Side chains at a nanobody interface with a SUI1 homolog

The target is the protein translation factor SUI1 homolog from Liliopsida, the monocots, and the sequence used may be just one domain of it: MSDLDVQVPTAFDPFAEANAEDSGAGAGSKNYVHVRVQQRNGRKSLTTVQGLKKDYSYNKILKDLKKEFCCNGTVVQDPELGQVIQLQGDQRKNVATFLVQAGLAKKESIKIHGF

The site combines a helical face with neighboring loops. On the target's helices, I61, F69, F98 and A102 offer nonpolar surface beside the polar D64, E68, T97 and Q101. One target loop presents F12, D13, P14 and F15, and others add Y56 and L104.

The binder is a nanobody with three variable loops, CDR1 to CDR3, and it starts as: ELQLVESGGGLVQAGGSLTVSCAASGFTSTGLIEGWSRQAPGKERELVAGINIVGGTYYADTVKGRFTISRDNAKNTLYLQMNSLKPEDTAMYYCARRAFIRGSLIAPWYWGQGTQVTVSG

Modelled complex:
């Protein structure tokens, strides 16, 4: 077996243009993905993810997040924010990592909010 | 242990069709982005097609309308259906997979060894 195929293209990312087409120019904070953590009375932390592209299937994304993070989660509809992913626990770093690696959001477009 | 194995390449006449496939083994994490690239003799490797976890697809202009990428999650296998093949499609076809890895914003790309597609005509 040859392990000499290390001439790796530096940017094999078929979806780099889709992320660039996000055209982050604009008014205010649009095009950001907000990842927040909340603590509720007597309950474990809850992580929310808001602001992913509307045409994405949030249920497909949620299924993979639950699998990779071994946590519960749901998609809720918010009258103002649209679809919001909720995950059990403090999943802020895991979500940010997943979204960047999956090409669903750029690191620069993710806002992580603390306590 | 982590392997991507392409198959289905071969010799086909111009205007013909061929399906190449890529079986992934040893991966326990989600394939976040998967795709095909190709390299013709004397040329640089070029991106051909890609698919992400939300079903979004990408095709290079040179193959759009003729090639179709798809994925069978149950078999952990990626496909490229190539129709209306032309001699300029002759190349080594490589599949690629970006699998989720915890603790890093940069995930590595895994590459197969390639399968040769030769279009005569």
């Amino acid at each position: 077996m040859s392990d000499l195929d290390v001439q790796v293209p530096t940017a094999f990312d078929p979806f780099a243009e889709a992320n660039a087409e996000d055209s982050g120019a604009g008014a205010g904070s649009k095009n950001y993905v907000h990842v927040r953590v909340q603590q509720r009375n007597g309950r474990k932390s809850l992580t929310t993810v808001q602001g992913l592209k509307k045409d994405y299937s949030y249920n497909k994304i949620l299924k993979d997040l639950k699998k990779e993070f071994c946590c519960n989660g749901t998609v809720v509809q918010d009258p103002e924010l649209g679809q919001v992913i909720q995950l059990q626990g403090d999943q802020r770093k895991n979500v940010a990592t997943f979204l960047v690696q999956a090409g669903l959001a750029k690191k620069e477009s993710i806002k992580i909010h603390g306590f | 242990e982590l392997q991507l194995v392409e198959s289905g390449g071969g010799l086909v006449q111009a205007g013909g069709s061929l399906t190449v496939s890529c079986a992934a083994s040893g991966f326990t994490s989600t394939g976040l982005i998967e795709g095909w690239s190709r390299q013709a003799p004397g040329k640089e490797r070029e991106l051909v097609a890609g698919i992400n976890i939300v079903g979004g697809t990408y095709y290079a202009d040179t193959v759009k309308g003729r090639f179709t990428i798809s994925r069978d999650n149950a078999k952990n296998t990626l496909y490229l259906q190539m129709n209306s093949l032309k001699p300029e499609d002759t190349a080594m076809y490589y599949c690629a997979r970006r699998a989720f890895i915890r603790g890093s914003l940069i995930a590595p790309w895994y590459w197969g060894q390639g399968t040769q597609v030769t279009v005569s005509g």

Numbering runs sequentially along each chain and follows no antibody scheme. All structures and binding effects described here are computed predictions, and none has been measured. Each mutant is made from the best design so far, called the incumbent, and compared with it.

Problem. Binder T30, in CDR1, lies against target D64 and E68, hydrogen bonding to the latter through both side chain and backbone. What does T30V do?

Solution. Predicted binding is about the same, so the incumbent stays. Valine keeps the packing and the backbone bond, which suggests that the threonine hydroxyl is dispensable.

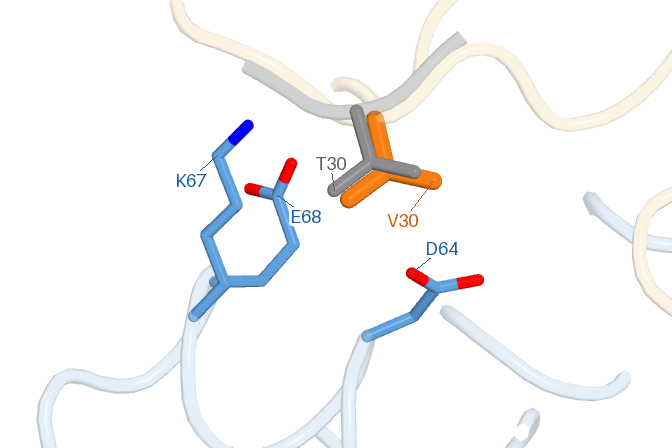
T30V near target D64, K67 and E68, with the old side chain gray, the new one orange and target residues blue. The close-ups each come from a single predicted structure, whose polar contacts are dashed; only those that persist from model to model count as bonds in the text.

Problem. Binder A107, in CDR3, rests on target Q101. How does A107Y fare?

Solution. The mutant is far less likely to bind, by the model, and is dropped. It has no reliable placement on the target, so crowding by the large ring is only a plausible guess.

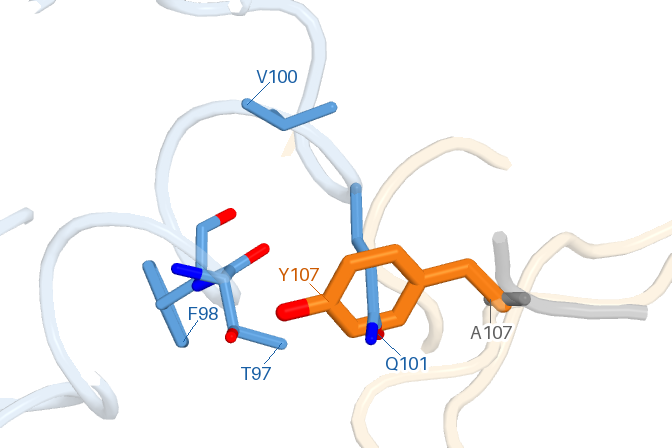
A107Y laid onto the incumbent's pose, with target T97, F98, V100 and Q101.

Problem. Binder A99, in CDR3, only grazes target Q101. What follows from A99Q?

Solution. The prediction hardly moves, and alanine stays. Glutamine makes no more contact than alanine does. Binder T30 loses its hold on target D64 and E68, at no evident net cost.

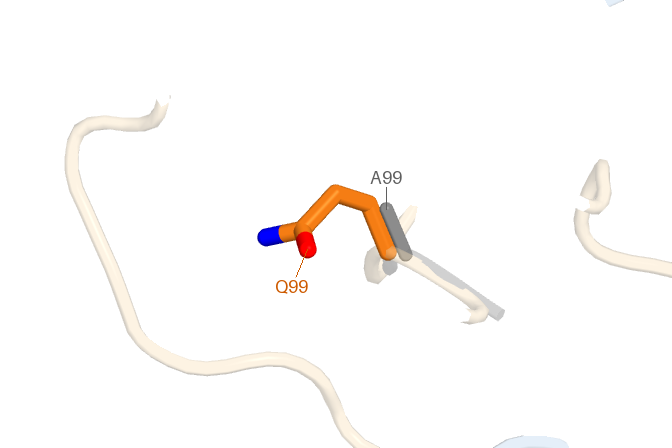
A99Q, with no target residue close enough to draw.

Problem. Binder R98, in CDR3, has only a glancing contact with target Q101. What is the effect of R98K?

Solution. The mutant is predicted to bind more tightly and becomes the incumbent. Lysine forms a salt bridge with target D13, lies against target Q101 and hydrogen bonds to its backbone, while binder R102 loses a bond to the backbone of target E68. The charge is unchanged, so the likely advantage is that lysine's compact tip fits better between the target's loop and helix.

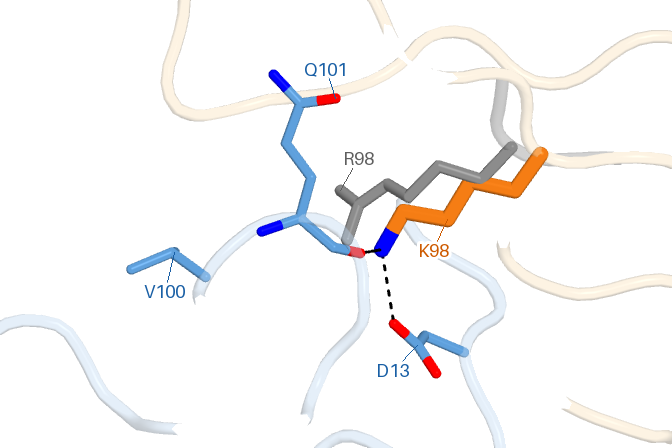
R98K with target D13, V100 and Q101.

Problem. Binder G56, in CDR2, scarcely reaches target F15. How does G56V compare?

Solution. It comes out level in predicted binding and is not kept. Valine settles against target F15, and binder R102 regains its bond to target E68, but these contacts bring no clear benefit here.

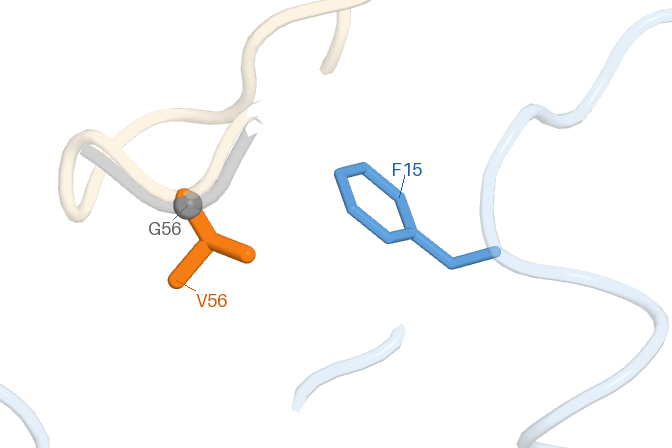
G56V with target F15.

Problem. In CDR3, binder L105 touches target T97, V100 and K107, and binder W109 touches target F12 and D13. What do L105N and W109F do together?

Solution. They are predicted to weaken binding, and neither is retained. Phenylalanine keeps tryptophan's partners, whereas asparagine merely brushes target T97 and Q101. Lost nonpolar packing from the leucine is a likely cause, though the smaller ring may share responsibility.

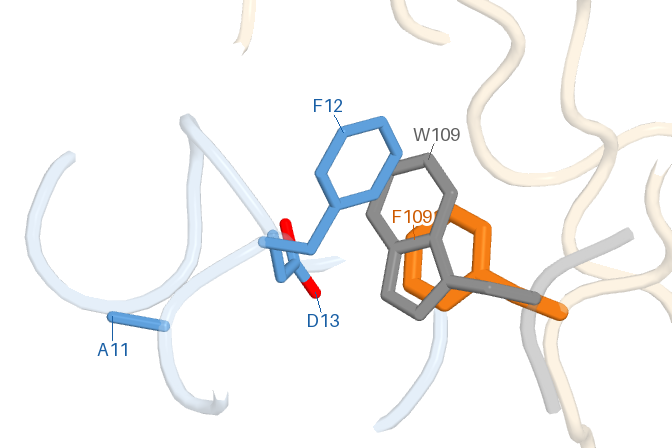
W109F with target A11, F12 and D13.

Problem. Binder T28, in CDR1, skims target K67 and E68, while binder A107 sits on target Q101. What comes of T28A with A107Y?

Solution. This is a far poorer predicted binder, and the incumbent stands. Alanine remains peripheral. Tyrosine hydrogen bonds to target E68 and contacts target F98 and Q101, but binder T30 and L32 lose contacts with the same helical face. Since A107Y also fares badly alone, its bulk probably disrupts the fit despite the contacts it adds.

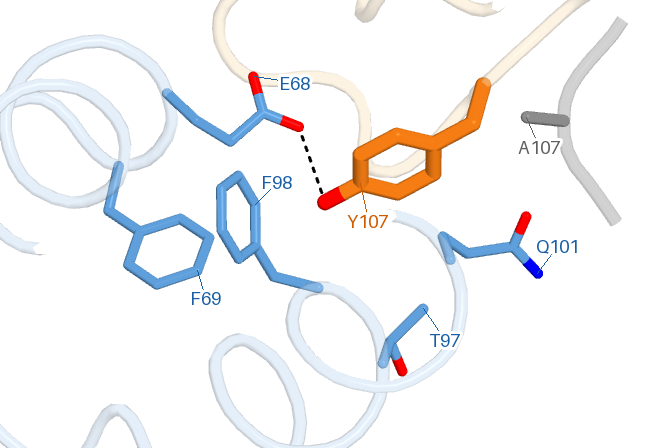
A107Y with target E68, F69, T97, F98 and Q101.

Problem. Binder F100, in CDR3, nestles among target E68, F69, T97, F98 and Q101. What happens with F100W?

Solution. The mutant is predicted to bind much more weakly, so phenylalanine stays. Tryptophan keeps most of these neighbors but loses target F69, and the backbone of binder T28 gains a bond to target K67. The larger ring system probably matches this patch less well in shape.

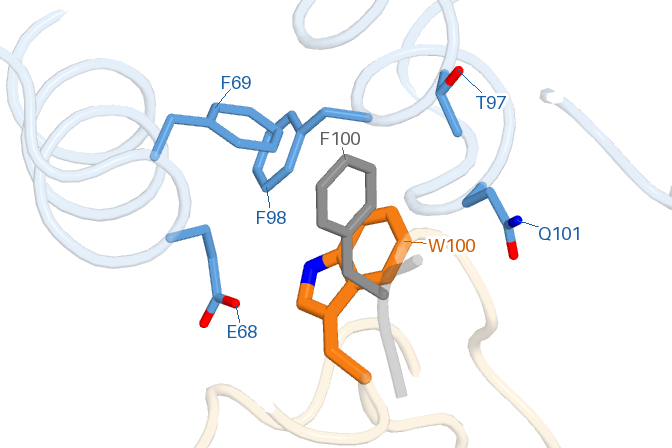
F100W with target E68, F69, T97, F98 and Q101.

Problem. Binder L32, in CDR1, contacts target F98, Q101 and A102, and binder G50, in CDR2, just meets target F15. How does L32V with G50E fare?

Solution. Predicted binding is essentially unchanged, and both edits are set aside. Valine retains leucine's partners. Glutamate lies against target F15 but brings its negative charge near target D13, and binder W109 and W111 lose their packing with target F12. Gains and losses may cancel.

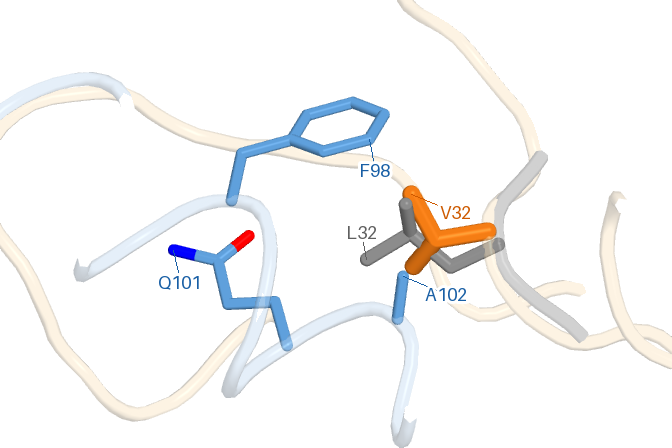
L32V with target F98, Q101 and A102.

Problem. Binder P108, in CDR3, makes no lasting contact with the target. What does P108R do?

Solution. By the model, the mutant is more likely to bind, and it takes over as incumbent. Arginine has no consistent partner on the target either, so contacts do not explain the gain. Altered loop flexibility or overall charge might contribute.

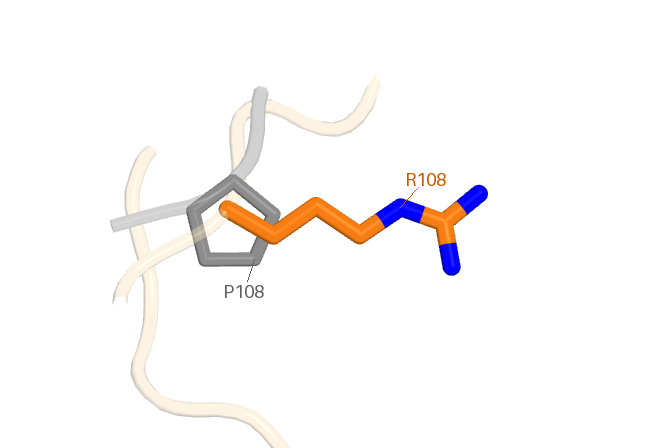
P108R, with no target residue close enough to draw.

Problem. Binder L32 lies on target F98, Q101 and A102, and binder N52, in CDR2, on target F15. What follows from L32S with N52K?

Solution. The pair is predicted to weaken binding greatly and is discarded. No dependable bound structure emerges. Serine may give up nonpolar packing, and lysine may put a charge against an aromatic ring, but their effects cannot be separated.

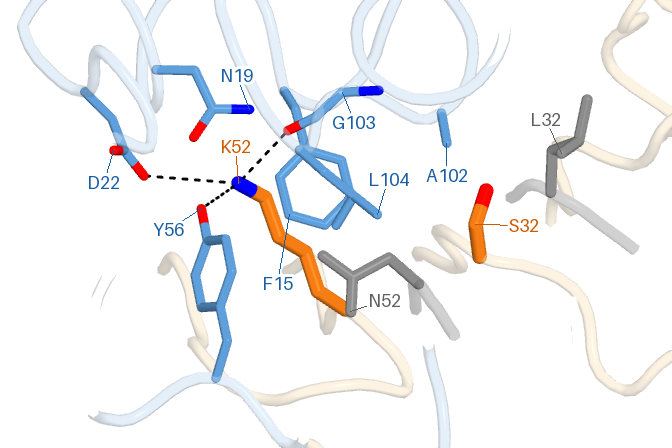
N52K and L32S with target F15, N19, D22, Y56, A102, G103 and L104.

Problem. In the incumbent, binder L105 now touches target F69, K93, N94 and T97. How does L105F compare?

Solution. Much weaker binding is predicted, and leucine remains. Of those target residues, phenylalanine keeps only F69 and N94. Binder S29 and W109 also lose hydrogen bonds to the target. A flat, rigid ring seems unable to follow the surface as branched leucine does.

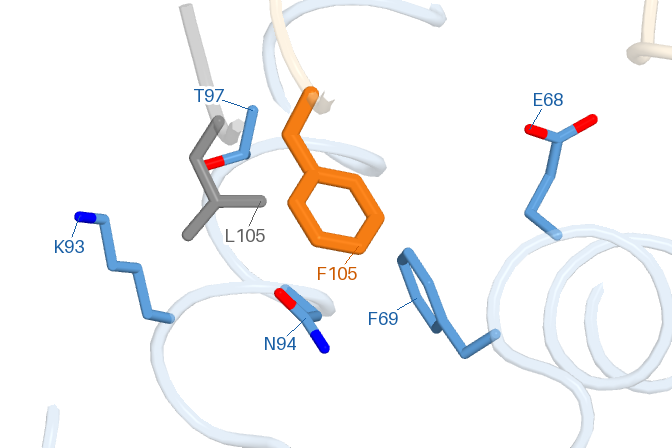
L105F with target E68, F69, K93, N94 and T97.

Problem. Binder T30 now contacts target D64 and F98 and hydrogen bonds to target E68, while binder G56 hardly meets target F15. What do T30V and G56V do together?

Solution. The result is a better predicted binder and the new incumbent. Binder V30 keeps the backbone bond to target E68 and adds contact with target K67, while binder V56 leans on target F15. Added nonpolar contact on both parts of the site may explain the gain. Each edit is neutral alone in an earlier incumbent, so neither earns sole credit, and the changed background may matter.

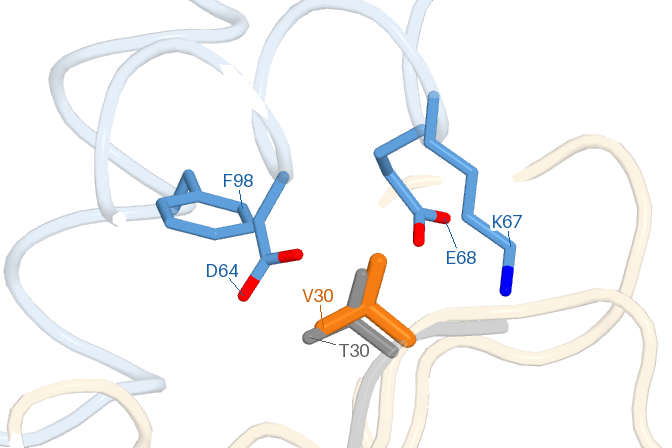
T30V with target D64, K67, E68 and F98.

Problem. Binder W109 rests against target F12 and D13. What is the effect of W109Y?

Solution. The mutant is about as likely to bind, by the model, and tryptophan stays. Tyrosine loses target D13 but still meets target F12, suggesting that the aromatic contact matters more than ring size.

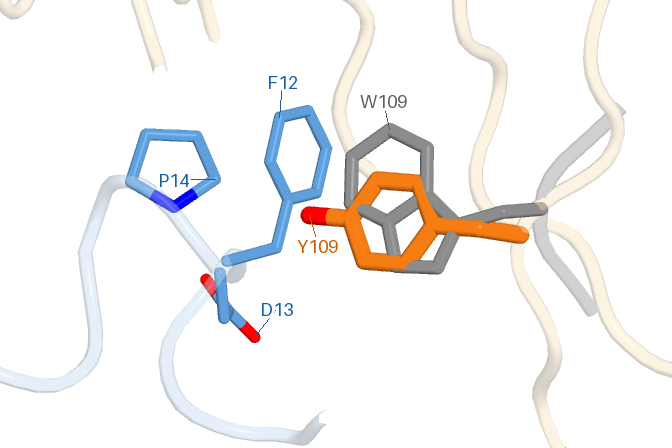
W109Y with target F12, D13 and P14.

Problem. Binder V30 touches target D64, K67 and F98, with a backbone bond to target E68. Binder I33, also in CDR1, spans target F15 and A102. What comes of V30T with I33F?

Solution. The mutant is predicted to bind more weakly and is not kept. Threonine restores the side-chain bond to target E68 but loses target K67, and phenylalanine loses target A102. The nanobody shifts, with binder N52 and V56 coming off target F15. The new ring may displace these neighbors, although the return to threonine could contribute.

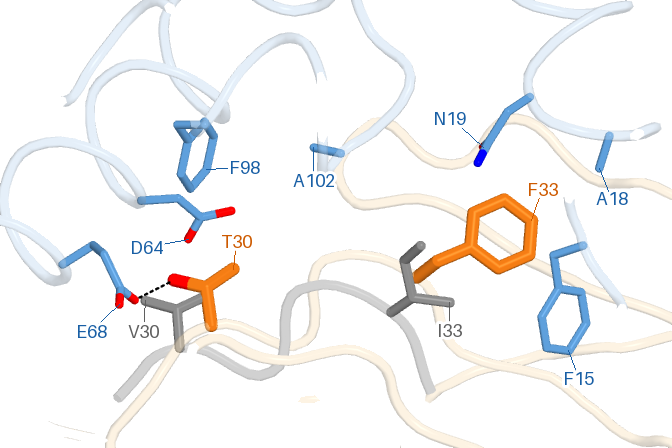
V30T and I33F with target F15, A18, N19, D64, E68, F98 and A102.

Problem. Binder Y58, in CDR2, lies against target P14. What happens with Y58M?

Solution. Predicted binding holds steady, and the incumbent is unchanged. Methionine reaches target P14 and F15, and binder W109 gains contact with that proline. A flexible nonpolar chain apparently serves about as well as the ring.

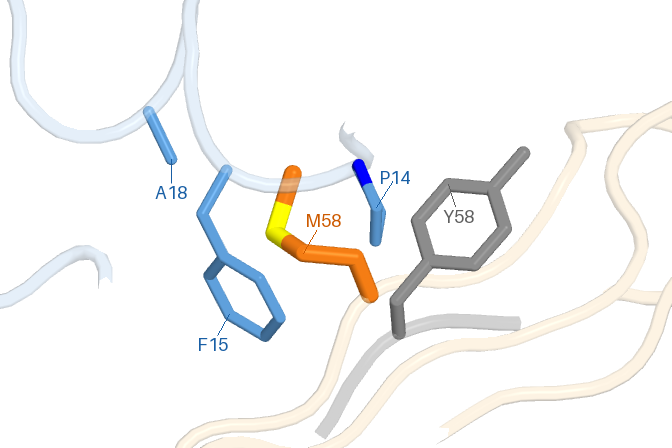
Y58M with target P14, F15 and A18.

Problem. Binder L32 meets target F98, Q101 and A102, and binder F100 meets target E68, T97, F98 and Q101. How does L32Y with F100N fare?

Solution. This mutant is a much poorer predicted binder and is rejected. Both new side chains hydrogen bond to target E68, and tyrosine keeps leucine's partners, but asparagine loses all of phenylalanine's packing. The polar bonds probably cannot replace that buried surface, though neither edit is tested alone.

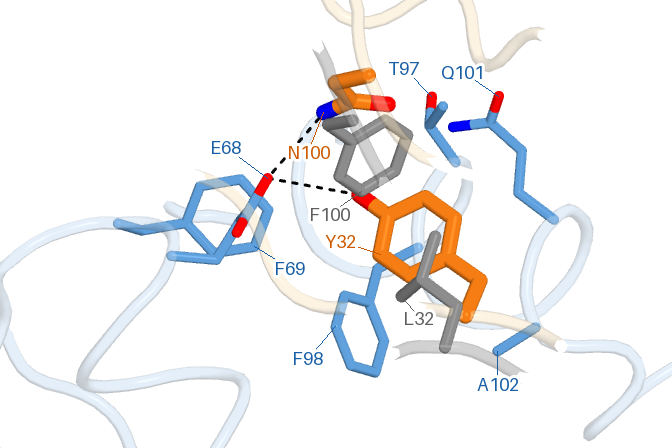
L32Y and F100N with target E68, F69, T97, F98, Q101 and A102.

The best design in the series carries T30V, G56V, R98K and P108R. It is a far better predicted binder than the start, and its interface is modelled with confidence. Its sequence is: ELQLVESGGGLVQAGGSLTVSCAASGFTSVGLIEGWSRQAPGKERELVAGINIVGVTYYADTVKGRFTISRDNAKNTLYLQMNSLKPEDTAMYYCARKAFIRGSLIARWYWGQGTQVTVSG

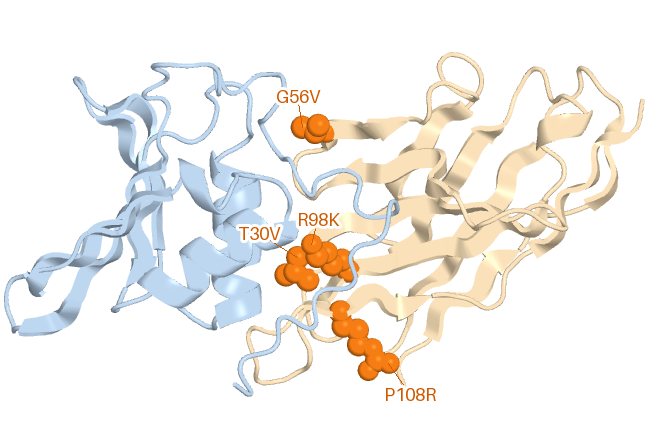
The whole final complex, with the target pale blue, the binder pale orange and side chains that differ from the start as orange spheres.

On the target's helical face, the predictions favor nonpolar side chains of closely matched size. Binder F100 and an aliphatic residue at position 32 cover target F98 and Q101, binder L105 lies by target F69 and T97, and binder A107 stays small. Binder I53 and V54 also contact target I61 and L104, but their preferences are untested.

Toward the target's loop, the predictions favor binder K98 linking target D13 to Q101, an aromatic ring at binder 109 against target F12, and tyrosine or methionine at binder 58 against target P14. Valines at binder 30 and 56 are favored as a pair, and arginine at binder 108 is favored without a steady contact.

The predictions argue most clearly against extra bulk at binder 100, 105 and 107. With less certainty, because the edits come in pairs, they also disfavor small polar residues at binder 32, 100 and 105, lysine at 52 and phenylalanine at 33. Across this site, preserving the nonpolar fit appears to count for more than adding a hydrogen bond to target E68.